Designing a nanobody against a bacterial PIN domain protein

The starting design is a nanobody of 114 residues that sets all three of its binding loops, CDR1 to CDR3, against a largely helical face of a bacterial PIN domain-containing protein. All structures and binding outcomes here are computed, and none comes from an experiment.

Target sequence: MEQKIIDTNIILRFLTKDDESLYRRAVDIFRKAESGEYRLVVKPIVVAEVAFVLESFYKQKRLQIADALKVFLSQKWLKVEERKVLLSLWGSYEDGQHFVDSYLLATAREQKVGLLTFDKQLSKQI

Starting nanobody: QVQLVETGGGLVQPGGSLRLSCTASGFIFGEALMTWYRQAPGKQRELVAVIFFGGTSANYTDSVRGRFTISRDNTKNMVYLQMNSLKPEDTAVYYCNVFFGDSWGQGTQVTVSS

Predicted structure:
């Protein structure tokens, strides 16, 4: 099955619907992937950028961002790199941690390794 | 204009079942992911379930997984929520919506009480 990497803007247009034409194109991309025409690859850095843009530019609340991305990343017809880590970070994110810090914490827990940081808030959660 | 009309709520005993319906209009239904949300008194609206375009992909919040089933009929522009094994904590106003949408109907009240 052919694989294709998806960029941040396709996900953002799909979620925000702020451009009708690009929304319809994003729908077509996801519909074809769901039907098995190809496999979409979702990179962790793209997820981080989507979360950042939704919060900072679109002013979405963290609960709504987490809900949307948990649903999106749970789809079996997507190839989500580091899916388990990416699905497990949202508790920390919803509690106020930045996405990257939440991701690092989830990664350290999954890999059973230490996390070195100068951030006192993050240190308390290790 | 996006319009969403929820029906099927009511009073039911714990362990009972209800089937909620949502009639949707004002958008191309087959291009939308459809959702059910609920809001208990004094709480934020929370996602319950989502269903993808063809009706074969669905996701649920943990508290309802295995008890609730979302489905859709793209020929009738309808989305459904079958709720089984209802618990008092399922008491809420239930809303359907387009995924990540900001237009809301009046919702339908579900009350689970002995």
């Amino acid at each position: 099955m052919e694989q294709k990497i998806i960029d941040t803007n396709i996900i953002l247009r799909f979620l925000t619907k702020d451009d009708e034409s690009l929304y319809r194109r994003a729908v077509d991309i996801f519909r074809k992937a769901e039907s098995g025409e190809y496999r979409l690859v979702v990179k962790p850095i793209v997820v981080a950028e989507v979360a950042f843009v939704l919060e900072s530019f679109y002013k979405q609340k963290r609960l709504q961002i987490a809900d949307a991305l948990k649903v999106f990343l749970s789809q079996k017809w997507l190839k989500v790199e580091e899916r388990k880590v990416l699905l497990s970070l949202w508790g920390s994110y919803e509690d106020g941690q930045h996405f990257v810090d939440s991701y690092l914490l989830a990664t350290a827990r999954e890999q059973k390794v230490g996390l070195l940081t100068f951030d006192k808030q993050l240190s308390k959660q290790i | 204009q996006v319009q969403l009309v929820e029906t099927g709520g009511g009073l039911v005993q714990p362990g009972g079942s209800l089937r909620l319906s949502c009639t949707a209009s004002g958008f191309i239904f087959g291009e939308a992911l459809m959702t059910w949300y609920r809001q208990a008194p004094g709480k934020q609206r929370e996602l319950v379930a989502v269903i993808f375009f063809g009706g074969t992909s669905a996701n649920y919040t943990d508290s309802v997984r295995g008890r609730f089933t979302i489905s859709r009929d793209n020929t009738k522009n309808m989305v459904y929520l079958q709720m089984n094994s209802l618990k008092p904590e399922d008491t809420a106003v239930y809303y359907c919506n387009v995924f990540f949408g900001d237009s809301w109907g009046q919702g339908t009240q579900v009350t689970v009480s002995s």

Numbering runs sequentially along each chain, without an antibody scheme. In CDR1, the binder's Glu31 forms a salt bridge with target Arg24. In CDR2, Phe52 rests on target Val71, Gln75 and Trp77, and Phe53 on target Phe14, Val27, Phe30 and Arg31. In CDR3, Phe99 and Phe100 cover the area around target Leu15 and Ala68.

Each variant edits the parent, the best binder design so far, and replaces it only by scoring above it.

What happens with Ile28Pro in CDR1 and Phe99Pro in CDR3? Predicted affinity decreases sharply. Phe99 packed on target Leu15, Ala68 and Val71 and made a backbone hydrogen bond to target Lys17. Proline, which has no backbone NH, only grazes this area, a likely cost. Position 28 loses just a faint touch on target Arg24.

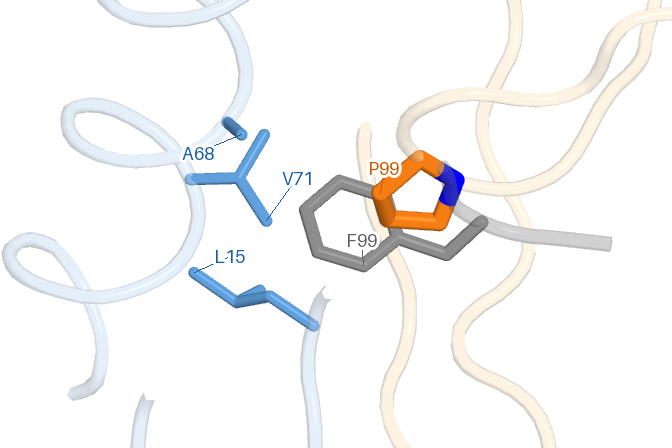
Phe99Pro beside target Leu15, Ala68 and Val71, with the old side chain gray, the new one orange and target residues blue. Throughout, dashed lines are the polar contacts of just the one model drawn; some don't hold up in repeat predictions, and the text doesn't count them.

How does Glu31Asp fare together with Thr56Arg in CDR2? The variant scores above the starting design and becomes the parent. The shorter acid keeps the backbone hydrogen bond to target Tyr23 but moves its salt bridge from target Arg24 to Arg31, which may suit its reach. Arg56, like threonine, only brushes target Glu34, though its contribution cannot be separated.

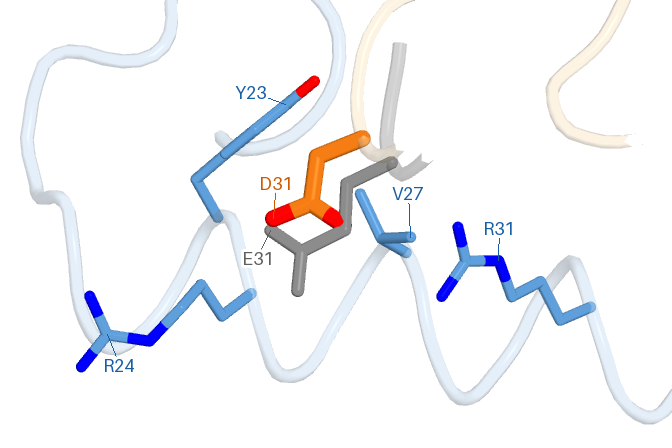
Glu31Asp with target Tyr23, Arg24, Val27 and Arg31.

What follows from Leu33Val in CDR1 and Phe52Trp? Predicted affinity increases, and both edits are kept. Valine packs on target Phe14 as leucine did. Tryptophan holds target Gln75 and Trp77 and trades Val71 for Phe14, so its larger ring plausibly spans this aromatic patch better.

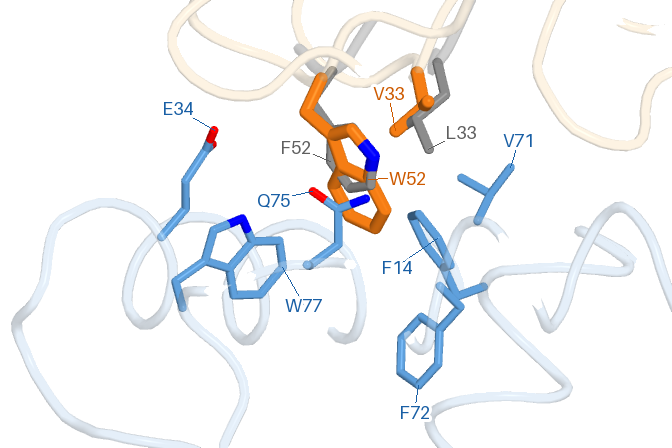
Phe52Trp and Leu33Val near target Phe14, Val71, Gln75 and Trp77.

What about Ile28Lys, Ala32Val and Trp52Gln? The variant is far inferior by the score. No reliable pose emerges, so the new contacts are unknown. In the parent, Ile28 packs on target Arg24, where lysine might meet repulsion, Ala32 skims target Tyr23, and Trp52 supplies a broad ring that glutamine lacks.

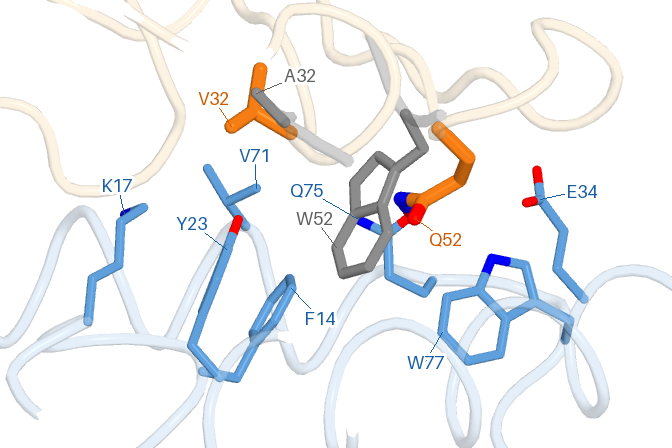
Trp52Gln and Ala32Val with target Phe14, Tyr23 and Trp77.

How do the CDR3 edits Val98Ile and Phe99His compare with the parent? They are expected to reduce affinity. Histidine packs on target Phe14 and Tyr23, giving up Leu15, Ala68, Val71 and the Lys17 hydrogen bond. A polar ring may suit that nonpolar patch poorly. Position 98 loses only a marginal contact with target Lys17.

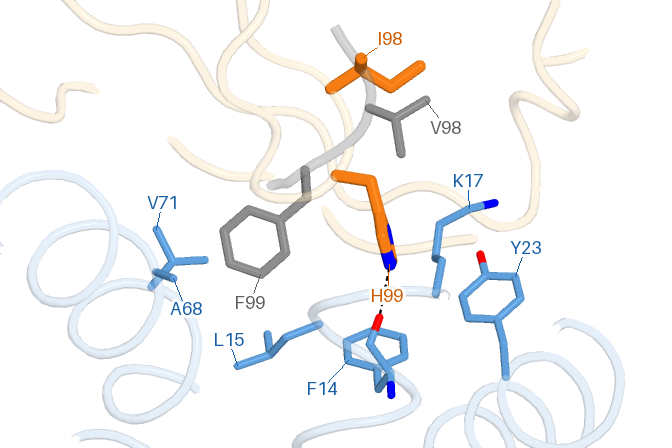
Phe99His and Val98Ile among target Phe14, Leu15, Lys17 and Tyr23.

What results from Gly30Val, Asn59Gly and Phe99Ile? This variant scores below the parent. Val30 preserves the backbone hydrogen bond to target Arg31, but glycine in CDR2 drops asparagine's bond to target Gln75. Ile99 keeps the bond to target Lys17 and packs on Ala68, leaving Phe14, Leu15 and Val71. Either loss could matter.

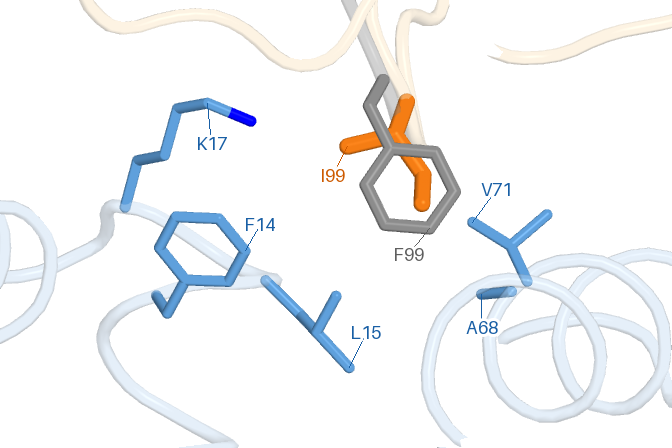
Phe99Ile with target Phe14, Leu15, Ala68 and Val71.

Where do Gly30Ser, Ala58Thr and Phe99Leu leave the design? The variant is superior by the score and becomes the parent. Ser30 retains the backbone bond to target Arg31, and position 58 stays clear of the target. Leu99 gives up target Phe14 and Leu15 but holds Lys17, Ala68 and Val71. The binder's framework Tyr37 gains a hydrogen bond to target Asp67, Asp31 packs on target Tyr23, and Trp52 reaches target Val71. Leucine may let its neighbors settle closer, though no edit is isolated.

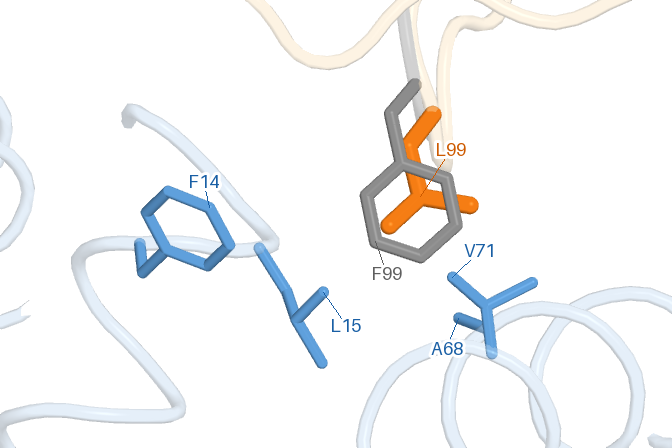
Phe99Leu with target Phe14, Leu15, Ala68 and Val71.

What is the effect of Asp31Glu with Val50Leu and Ser57Thr in CDR2? Predicted affinity decreases greatly. The salt bridge returns from target Arg31 to Arg24. Position 50 still packs on target Val71, while Thr57 keeps serine's bonds to target Glu34 but loses the one to Trp77. Binder Trp52 leaves target Val71 and Phe72, perhaps crowded by the larger neighbors.

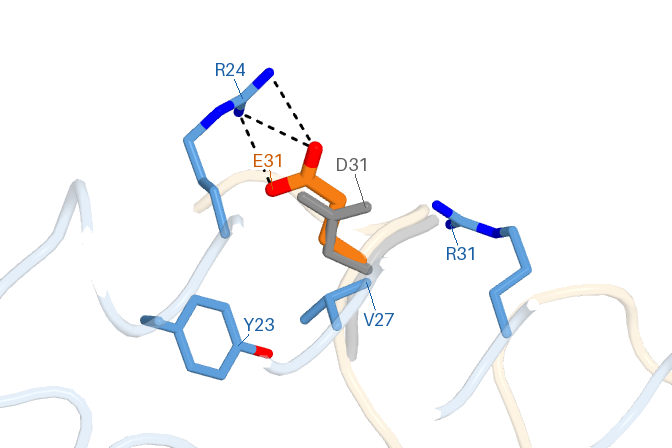
Asp31Glu with target Tyr23, Arg24, Val27 and Arg31.

How does the design respond to Asp31Ser and Trp52Leu? It scores far below the parent. Neutral serine cannot form the salt bridge to target Arg31. Leucine keeps target Gln75 and Trp77 but loses Phe14, Val71 and Phe72. Both the missing charge and the reduced packing probably count.

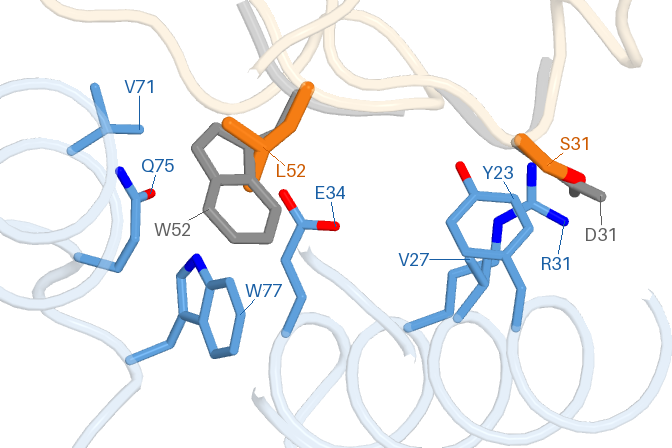
Trp52Leu and Asp31Ser with target Arg31, Val71, Gln75 and Trp77.

What do Trp52Phe and Phe53Gln do? They are expected to reduce affinity substantially. The smaller ring at 52 loses target Phe14 and Phe72. Gln53 retains only target Phe14, leaving Val27, Phe30 and Arg31, and binder Ser30 loses its bond to that arginine. A polar amide seems a poor substitute for a ring in this largely hydrophobic site.

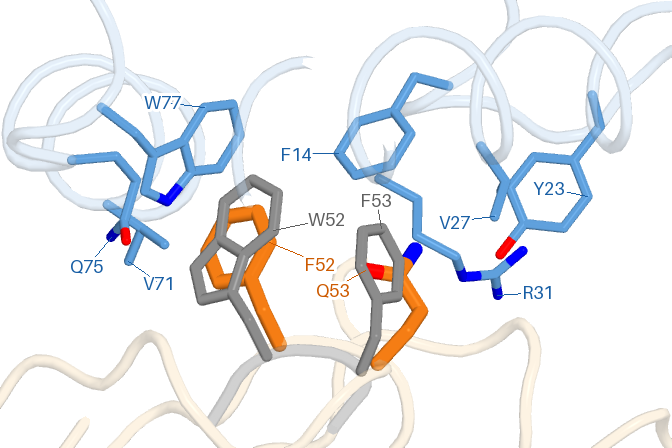
Trp52Phe and Phe53Gln near target Phe14, Val27, Arg31 and Trp77.

How do Phe53Arg and Phe100Leu turn out? The variant is markedly inferior by the score. Arg53 gains a salt bridge to target Glu34 but loses Phe30 and Arg31, and binder Ser57 loses its bonds to that glutamate. Leu100 keeps target Leu15, Gln64 and Ala68 but not Thr16, Leu54 or Gln60. The new ion pair apparently cannot offset these losses.

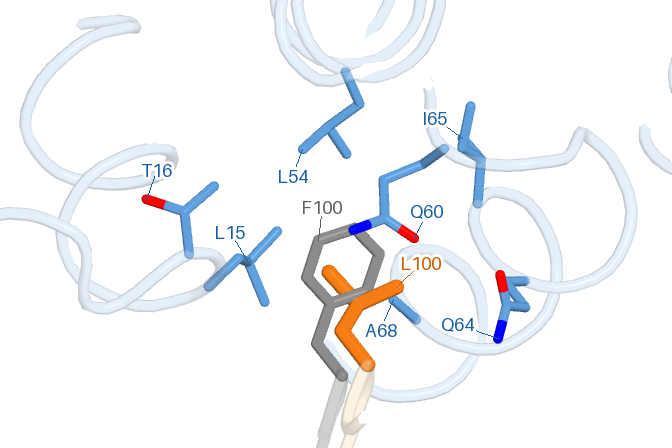
Phe100Leu with target Leu15, Thr16, Leu54, Gln60 and Ala68.

What if Asp31Ile, Trp52Phe and Phe100Leu are combined? Predicted affinity decreases. Ile31 packs on target Tyr23, Arg24 and Val27 but has no salt bridge, Phe52 misses target Phe72, and Leu100 again covers less than phenylalanine. The decline is milder than when either of the latter two edits accompanied a replacement of Phe53, suggesting that this ring matters.

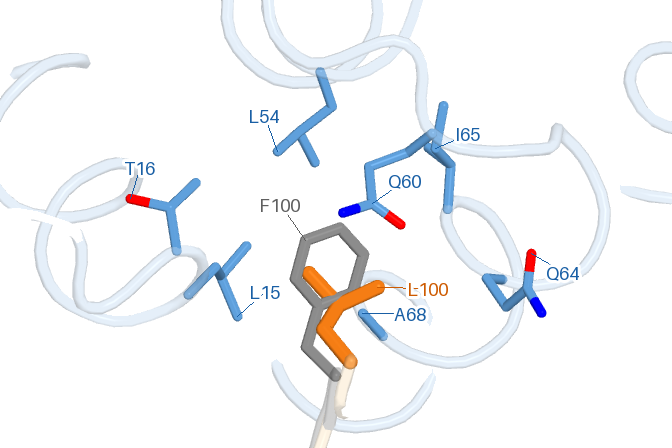
Phe100Leu beside target Leu15, Leu54, Gln64 and Ala68.

What comes of Asp31Phe, Trp52Ile and Leu99Val? The result scores well below the parent. The model finds no dependable pose to explain why. The edits remove the acid that paired with target Arg31 and shrink both side chains that met target Val71, any of which could contribute.

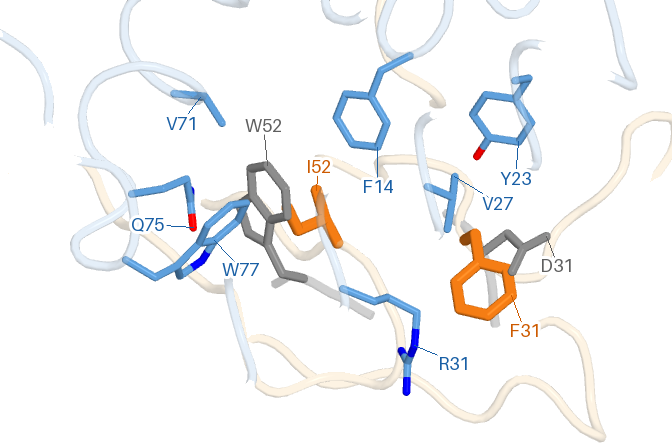
Trp52Ile and Asp31Phe with target Tyr23, Arg31, Val71 and Trp77.

How do Asp31Glu, Arg56Met and Leu99Arg perform? A large decrease in affinity is predicted. Glutamate again pairs with target Arg24 instead of Arg31, and position 56 stays at the fringe near target Glu34. Arg99 shifts to target Phe14 and Leu15, losing Ala68, Val71 and the Lys17 bond. Its charge is probably unwelcome on this nonpolar surface.

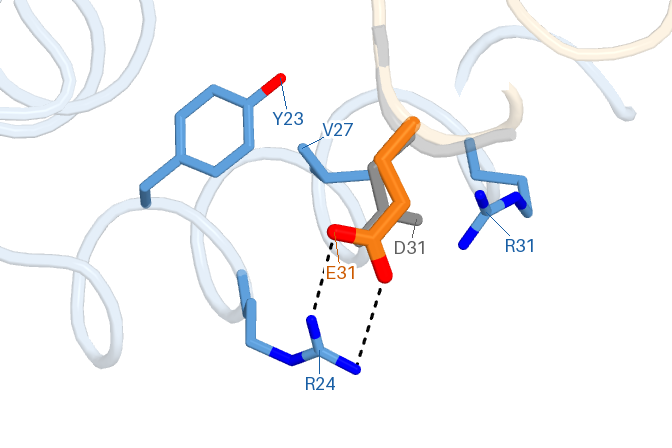
Asp31Glu near target Tyr23, Arg24 and Arg31.

What changes with Trp52Ser and Leu99Asn? The variant is much inferior by the score. The nanobody shifts on the target. Ser52 bonds to target Glu34 instead of covering the aromatic patch, and Asn99 bonds to target Tyr23, leaving Ala68 and Val71. These new hydrogen bonds seem unable to replace the hydrophobic packing.

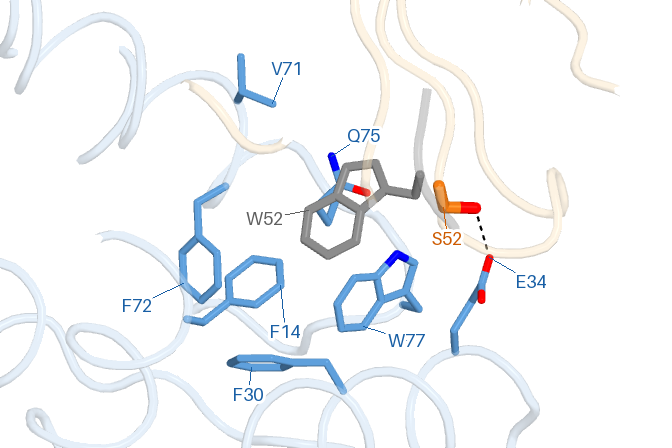
Trp52Ser with target Phe14, Glu34, Phe72 and Trp77.

What about Ile28Leu, Arg56Ile and Ser57Arg? Together they score far below the parent. Leu28 loses target Arg24, and position 56 remains peripheral. Arg57 bonds to the backbone of target Glu34 and packs on Glu34 and Trp77, but loses serine's hydrogen bond to that tryptophan. Binder Tyr37 and Asn59 also lose their bonds, so the long side chain may disturb the wider fit.

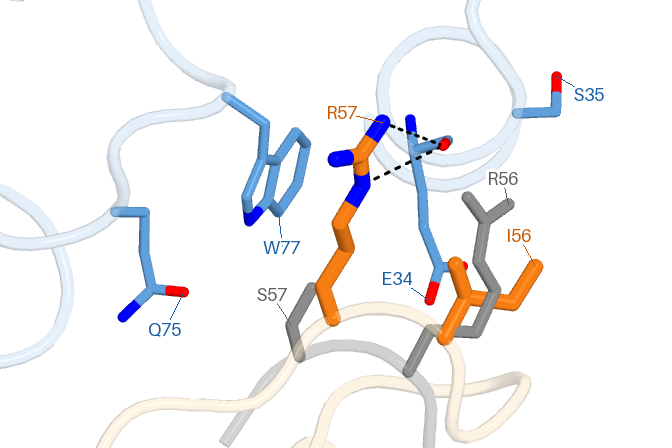
Ser57Arg and Arg56Ile with target Glu34, Ser35 and Trp77.

How does a variant with Asp31Leu, Trp52Thr and Leu99Tyr fare? Predicted affinity decreases steeply. Its placement is too uncertain for contacts to be read. It lacks the acid for target Arg31 and the ring for target Phe14 and Trp77, so the tyrosine, replacing leucine by target Ala68 and Val71, cannot be judged alone.

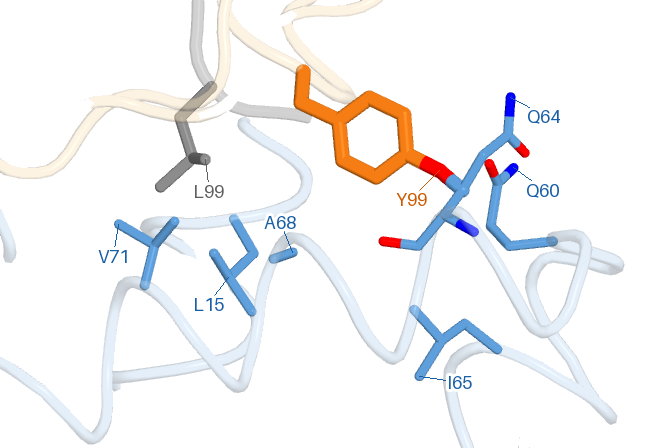
Leu99Tyr with target Leu15, Ala68 and Val71.

What do the CDR1 edits Ile28Val and Val33Phe bring? They are expected to reduce affinity greatly. Val28 no longer reaches target Arg24. Phe33 keeps target Phe14 and adds Leu15, but binder Trp52 and Leu99 both leave target Val71, and Tyr37 loses its bond to target Asp67. The added bulk may wedge the surfaces apart.

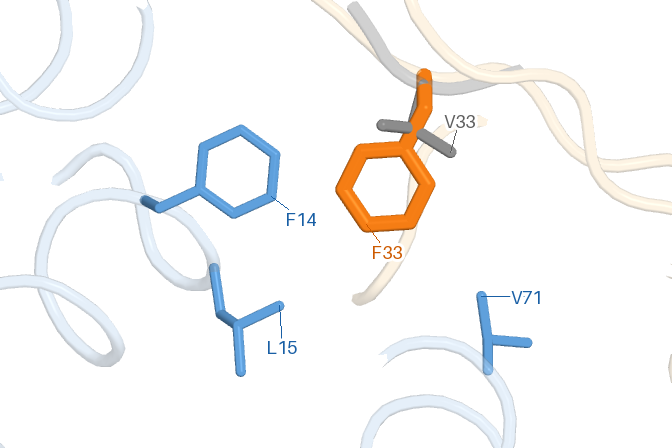
Val33Phe with target Phe14, Leu15 and Val71.

The best design overall carries Gly30Ser, Glu31Asp, Leu33Val, Phe52Trp, Thr56Arg, Ala58Thr and Phe99Leu. It scores far above the start, and its interface is predicted with confidence.

Final nanobody: QVQLVETGGGLVQPGGSLRLSCTASGFIFSDAVMTWYRQAPGKQRELVAVIWFGGRSTNYTDSVRGRFTISRDNTKNMVYLQMNSLKPEDTAVYYCNVLFGDSWGQGTQVTVSS

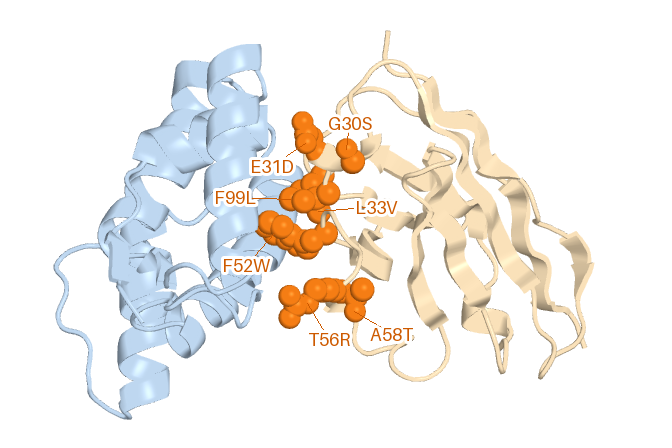
The final complex, with the target pale blue, the binder pale orange and side chains that differ from the start as orange spheres.

Because every variant combines edits, preferences at single positions are inferences. The predictions favor a hydrophobic core built from binder Trp52 across target Phe14, Val71, Phe72, Gln75 and Trp77, Phe53 against target Val27 and Phe30, and Phe100 over target Leu15, Leu54 and Ala68. Beside these rings they favor modest aliphatic side chains: Val33 on target Phe14, Val50 on target Val71, and Leu99 on target Ala68 and Val71.

Around that core, they favor a short acid at binder position 31 for target Arg31, a small hydroxyl at 57 for target Glu34 and Trp77, Asn59 for target Gln75, Tyr37 for target Asp67, and Ile28 against target Arg24. They disfavor shrinking the three rings, putting polar or charged groups at 52, 53 or 99, placing proline at 99, and adding bulk at 33, 50 or 57.